Q: The target is an SCP domain-containing protein from Digenea.

Target sequence: MDEEFNVECLTEHNRLRALHGCPPLVLDSSLAKQAQEHTEKMAQQNGMYHCLDESHGENLCIREVSQPKLLTGRQATLRWYSEIAKYDFSSEQNTMAGHFTQIIWKGTTRAGFGRTVGKNGCATYIAGYYAPMGNYTGRYRENVPPPLNGSKYMPNDEEMGW

Starting minibinder: MIIRPGDEIVGVQVLPDGDVYDLIVTLRVPSGRLDVYVYRIEILRDADGRVTAVTKRLAMSPKIPREPRR

This is the structural model for those sequences.
Amino acid sequence: MDEEFNVECLTEHNRLRALHGCPPLVLDSSLAKQAQEHTEKMAQQNGMYHCLDESHGENLCIREVSQPKLLTGRQATLRWYSEIAKYDFSSEQNTMAGHFTQIIWKGTTRAGFGRTVGKNGCATYIAGYYAPMGNYTGRYRENVPPPLNGSKYMPNDEEMGW
Amino acid sequence: MIIRPGDEIVGVQVLPDGDVYDLIVTLRVPSGRLDVYVYRIEILRDADGRVTAVTKRLAMSPKIPREPRR
């Protein structure tokens, strides 16, 4: 596992979770190793897909560029979080913001992250693994509280690495 | 995205904004889980307005379980 990348991702996740009053996630090295292995498989196959394992949550992000440039853990996390813009906190049906809701999911306590770079530095494959799994229909209002200060934080293009 | 045998496309949404398009594809895998793929696609043009490239600026997917166990 990449310890520096995991600390970067976890730090940003926990900053965002604090905005919503959610307890911090704890790094799980087993989830991090599994996430890393999955990014390696996606890079080998030149494509994005979820693993078949149903026991943990999974956020995926791929960035392809024409020049070598790494996508950071903070940038990937903020890309996932940016779905808050379209999120209805009163809803129990949320397939359109599932990255954001997994990051914030109150019932999730552990996370681990992986990153693989392919195509001579031009493709970054990132996976976030979460346990217990979030995004269960009927459980969003109890697990995805609105921001404590009443205002949505909207990451800008620079923060997301556009 | 990689679409596998047994996957079912259950939703497609295209949200245009000039030369930028958000494409959202929802798959149901055989287990019943929903896999949602989100792409932001940008059309690049030369000085004459001719399309020179289409780039995939964003590719993301969250795991959505089918529902809690019965």

A: All structures and outcomes here are a model's predictions, plausible but not verified by measurement.

Q: The binder's K56 grazes target E64, while S61 nestles against target M48, H50 and L60, hydrogen-bonding to H50, L60 and H99. What does K56I+S61E do?

A: It ranks far lower than the start, with no reliable placement on the target. Glutamate may be too large for serine's snug site, though the changes aren't separated here.

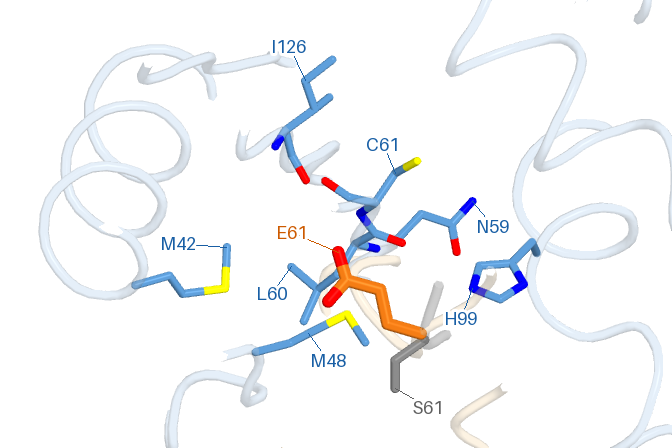
S61E overlaid on the earlier pose near target M48, L60 and H99, with the old side chain gray, the new orange and target residues blue. In every panel, a dashed line is a polar contact in that particular model; the text goes by what most predictions agree on, which may be fewer bonds.

Q: What about R4M+E67H? R4 hydrogen-bonds to the target's H50 backbone, and E67 has no lasting partner.

A: The pair is expected to hurt, and the binding mode becomes uncertain. Methionine's side chain cannot donate that hydrogen bond, which may contribute.

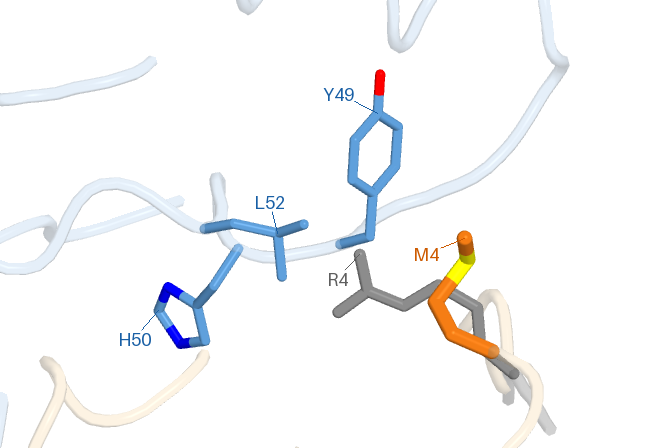
R4M beside target Y49, H50 and L52.

Q: Binder Y37 rests on target M48 and Y49, and M60 on target C61, R79, W80 and H99. How does Y37W+M60E fare?

A: It is predicted to bind much more weakly, and no convincing complex emerges. Extra bulk at 37 or a partly buried charge at 60 could be responsible.

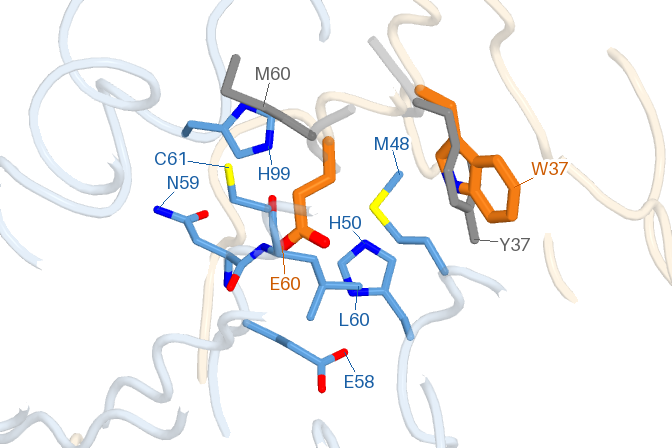
Y37W+M60E overlaid on the earlier pose near target M48, C61 and H99.

Q: And R4L alone, replacing the loop arginine that bonds to target H50?

A: That ranks lower, without a dependable pose. Both nonpolar replacements at this position fit the idea that arginine's hydrogen bond matters.

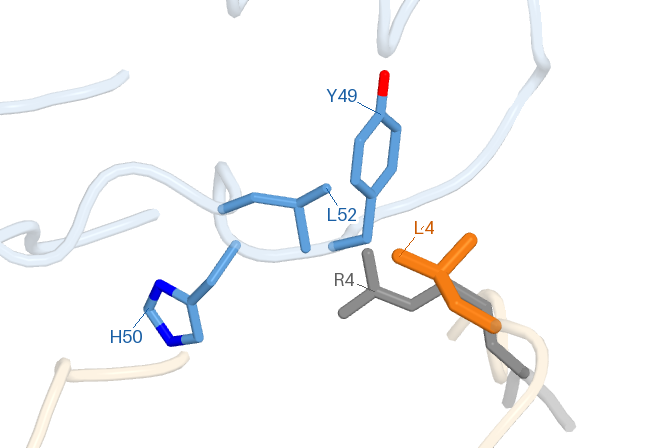
R4L beside target Y49, H50 and L52.

Q: In M1F+M60D+P68D, M1 starts out brushing target M48, M60 lies against the target's W80 patch, and P68 is free. What happens?

A: The combination is computed to be unfavorable, leaving the binder's position unresolved. A short, charged aspartate probably cannot replace methionine's packing, but the other changes may share the cost.

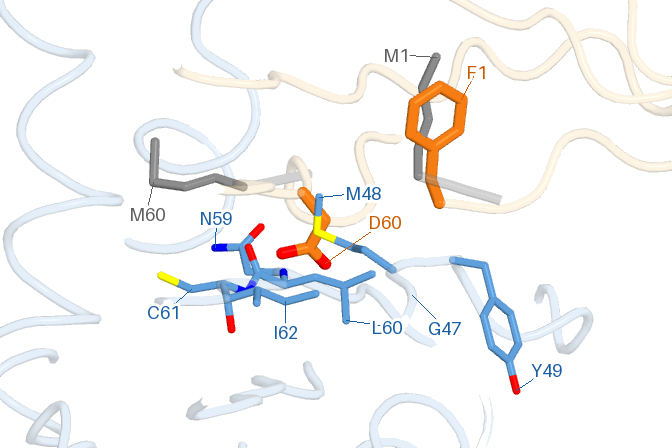
M1F+M60D overlaid on the earlier pose near target M48, Y49 and C61.

Q: Binder R33 forms a salt bridge with target E54 and bonds to the target's C51 backbone. Binder L34 and E67 make no regular contact. What of R33M+L34S+E67N?

A: Weaker binding is predicted, with no trustworthy pose. Methionine lacks arginine's polar grip, and serine might also loosen the binder's third strand.

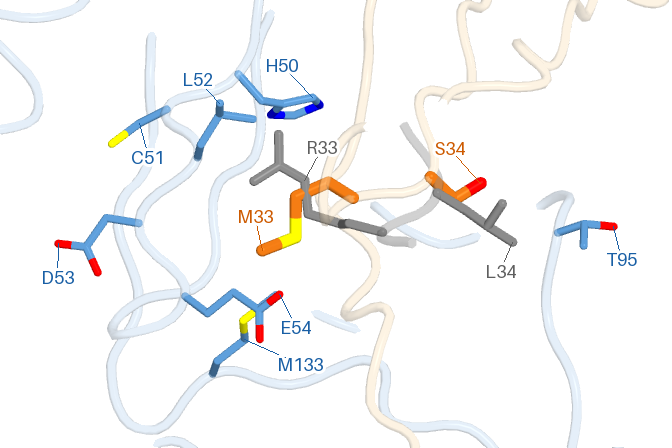
R33M+L34S near target C51, E54 and T95.

Q: What does Q13E+K63R do? Q13 skims target M96, while K63 lies along target E58 and M133 and bonds to the D53 and H56 backbones.

A: This design ranks lower. Binder E13 makes no lasting contact, and R63 adds a salt bridge to target E58 and a bond to the C51 backbone. However, binder R4 and R33 lose their bonds to the target backbone, so the larger residue may compete with its neighbors.

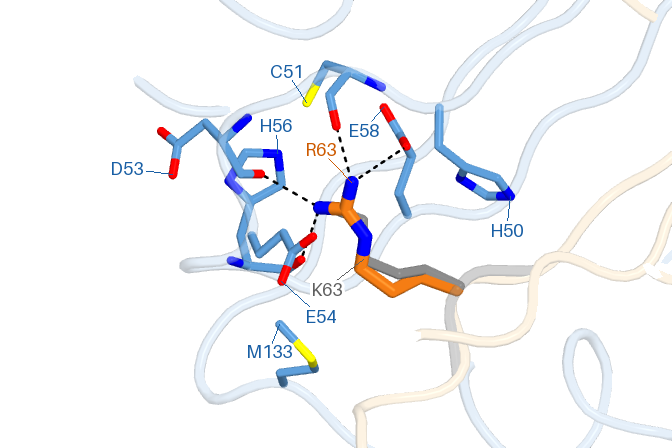
K63R among target C51, D53, H56 and E58.

Q: Binder I64, on the fourth strand, leans on target N135. How about I64F?

A: It is predicted to bind more tightly and replaces the start as the working design. The ring keeps target N135 and reaches N94 and G98, probably covering surface that isoleucine cannot. Binder K56 also gains a salt bridge to target E64.

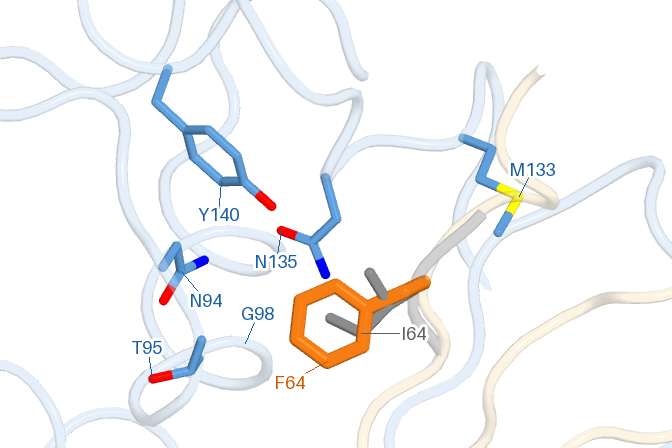
I64F beside target N94, G98 and N135.

Q: R69, in the binder's tail, has no consistent target contact. What does R69P do?

A: It is expected to hurt. The proline meets target Y136, while binder K56 loses its salt bridge. These contacts offer no clear explanation.

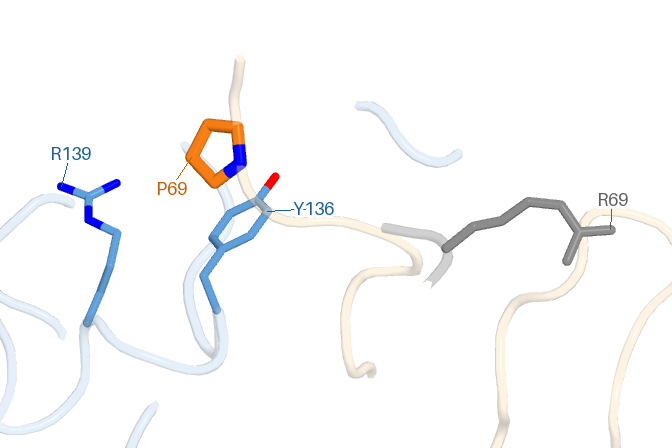
R69P near target Y136 and R139, with the old binder overlaid on the new pose.

Q: And P62D+R69P? Unlike the free R69, P62 sits against target G98 and H99, with its backbone bonded to target H50.

A: Together they are predicted to stabilize the complex, and both enter the working design. Binder D62 adds hydrogen bonds to target G98 and H99, despite the like charge of target E83 nearby, while P69 stays unengaged. Since R69P alone ranks lower, the gain likely comes from P62D, which supplies a backbone NH and a polar side chain.

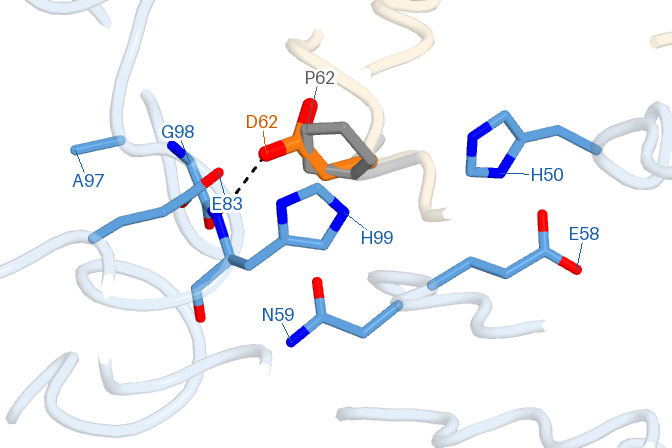
P62D among target H50, E83, G98 and H99.

Q: L44, on the binder's third strand, has no regular target partner. What about L44E?

A: The change is computed to be unfavorable. Glutamate finds no partner either. Binder K63 loses a salt bridge to target E58, but the connection is unclear.

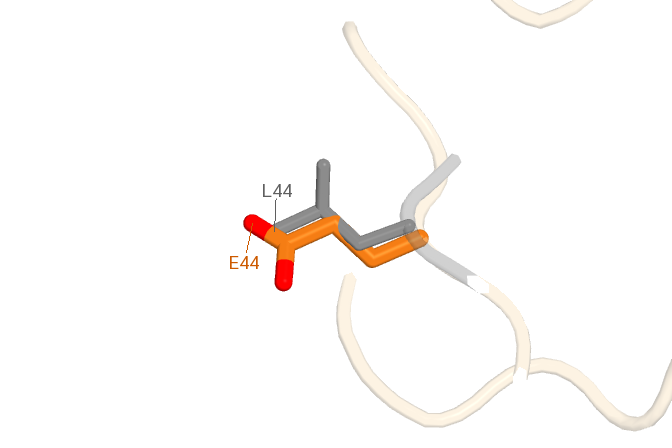
L44E with the old binder overlaid on the new pose and no target residue close enough to draw.

Q: Binder I2 touches target G47 and Y49 and pairs with the M48 backbone. D62 bonds to target G98 and H99, and K63 bridges to target E58. How does I2R+D62L+K63R do?

A: It ranks lower. R2 retains only target Y49, L62 keeps its packing but lacks side-chain hydrogen bonds, and R63 loses the salt bridge and target M133. Any of these losses could matter.

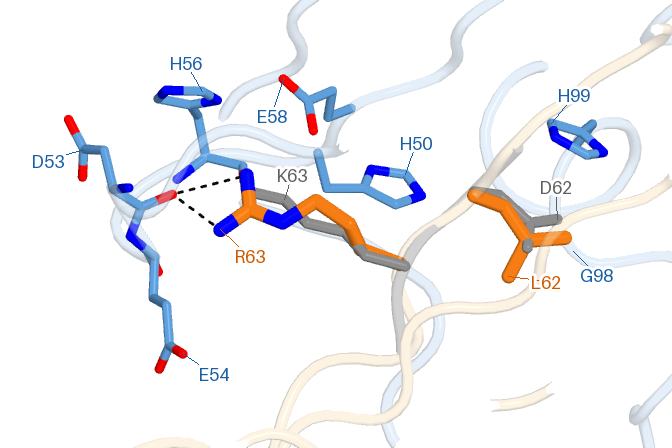
D62L+K63R near target H50, E58, G98 and H99.

Q: What about K56I by itself, now that K56 pairs with target E64?

A: It is predicted to destabilize the complex. Isoleucine makes no lasting contact, suggesting that the charge pair is useful in this design.

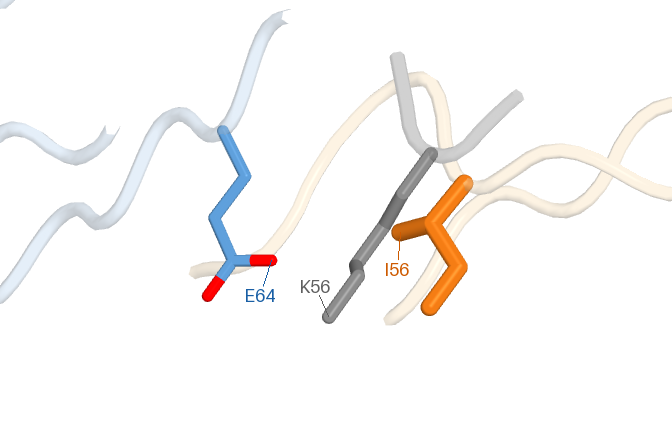
K56I beside target E64.

Q: I2 lies against target G47 and Y49, and L58 against target R79. What follows from I2Q+L58R?

A: Much weaker binding is predicted. Q2 keeps its backbone pairing but leaves target G47, while R58 turns to target S82 and W162. Binder S61 also loses its packing against target L60. Reduced nonpolar contact is a plausible cause, though neither change is isolated.

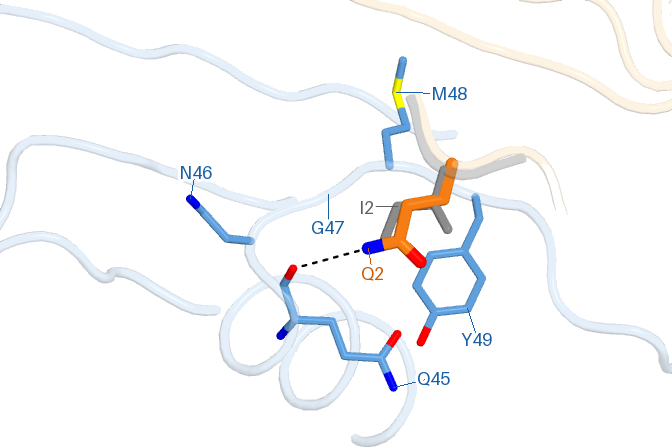
I2Q beside target G47, M48 and Y49.

Q: Binder D62 holds target G98 and H99, K63 holds target D53, H56 and E58, and F64 covers target N94, T95, G98 and N135. What does D62R+K63I+F64L do?

A: It is computed to be strongly unfavorable. R62 and L64 only graze the target, and I63 has no stable contact. The whole segment appears to lose its hold.

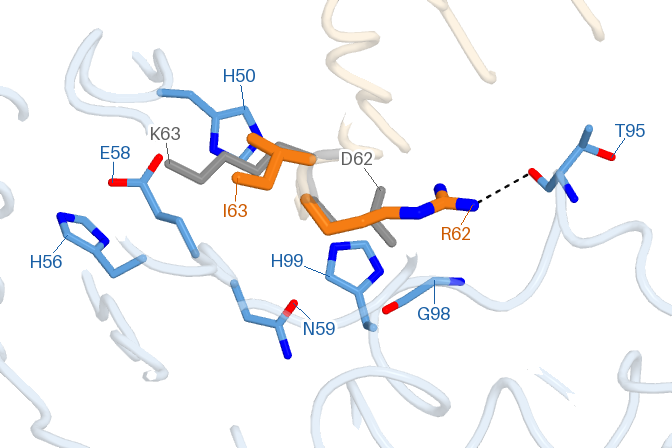
D62R+K63I near target H50, E58 and H99.

Q: And R33H+A59Y? R33 engages target C51 and E54, while A59 pairs with the backbone of target I62.

A: This design ranks far lower. H33 hydrogen-bonds to target E54 but gives up the salt bridge and the C51 bond. Y59 adds packing on target M48 and I62, yet binder K56 and R57 lose their salt bridges to target E64 and D157. Tyrosine's bulk may shift the strand.

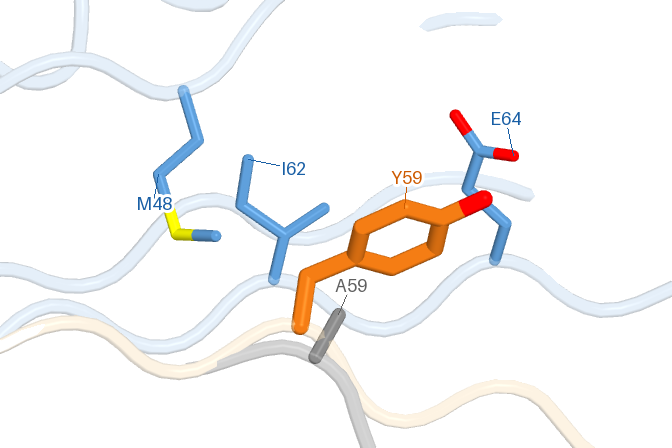
A59Y beside target M48, I62 and E64.

Q: How does Q13H+L44E+D62T fare? Q13 brushes target M96, L44 is unengaged, and D62 bonds to target G98 and H99 near E83.

A: It is expected to help, and all three changes join the working design. T62 keeps its packing and bonds to target N59 and the E58 backbone, with no charge to repel E83. Binder H13 and E44 make no lasting contact. D62T is the likeliest contributor, since L44E alone ranks lower, but it is not separated from Q13H.

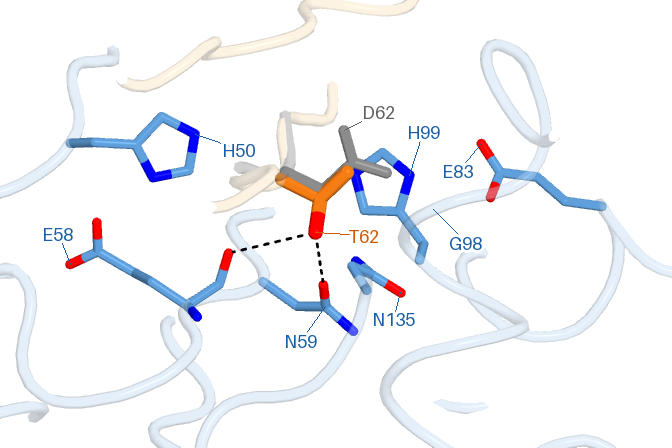
D62T among target E58, N59, E83 and H99.

Q: Which design is best overall?

A: That last one, which ranks far higher than the start and carries Q13H+L44E+P62T+I64F+R69P: MIIRPGDEIVGVHVLPDGDVYDLIVTLRVPSGRLDVYVYRIEIERDADGRVTAVTKRLAMSTKFPREPPR

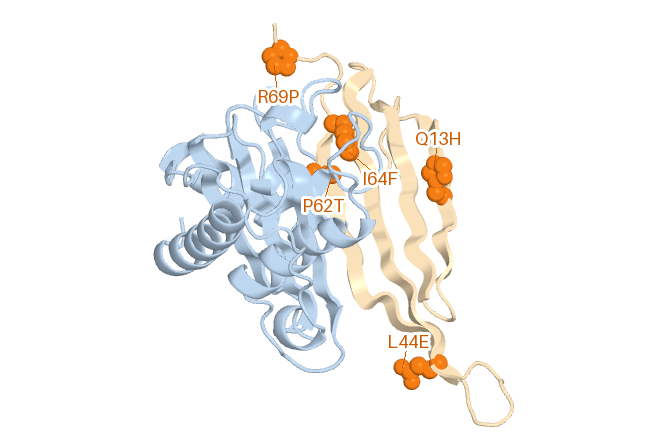
The final complex, with the target pale blue, the binder pale orange and side chains that differ from the start as orange spheres.

Q: What does this target want from a binder?

A: The predictions favor a strand that pairs with the target's own, with binder A59, S61 and K63 bonding to the backbones of target I62, L60 and E58. Along it, they favor a compact hydrogen-bonding residue at 62, probably best uncharged, lysine at 63 and an aromatic ring at 64. Combined changes suggest, less firmly, keeping 59 and 61 small and 58 and 60 nonpolar.

Around that strand, they favor binder I2, Y37 and Y39 against the target's G47 to Y49 loop, arginines at 4 and 33 reaching its backbone, and lysine at 56 near target E64. They argue against acids at binder positions 60 and 61, nonpolar replacements for those basic residues, and larger side chains that gain contacts at their neighbors' expense.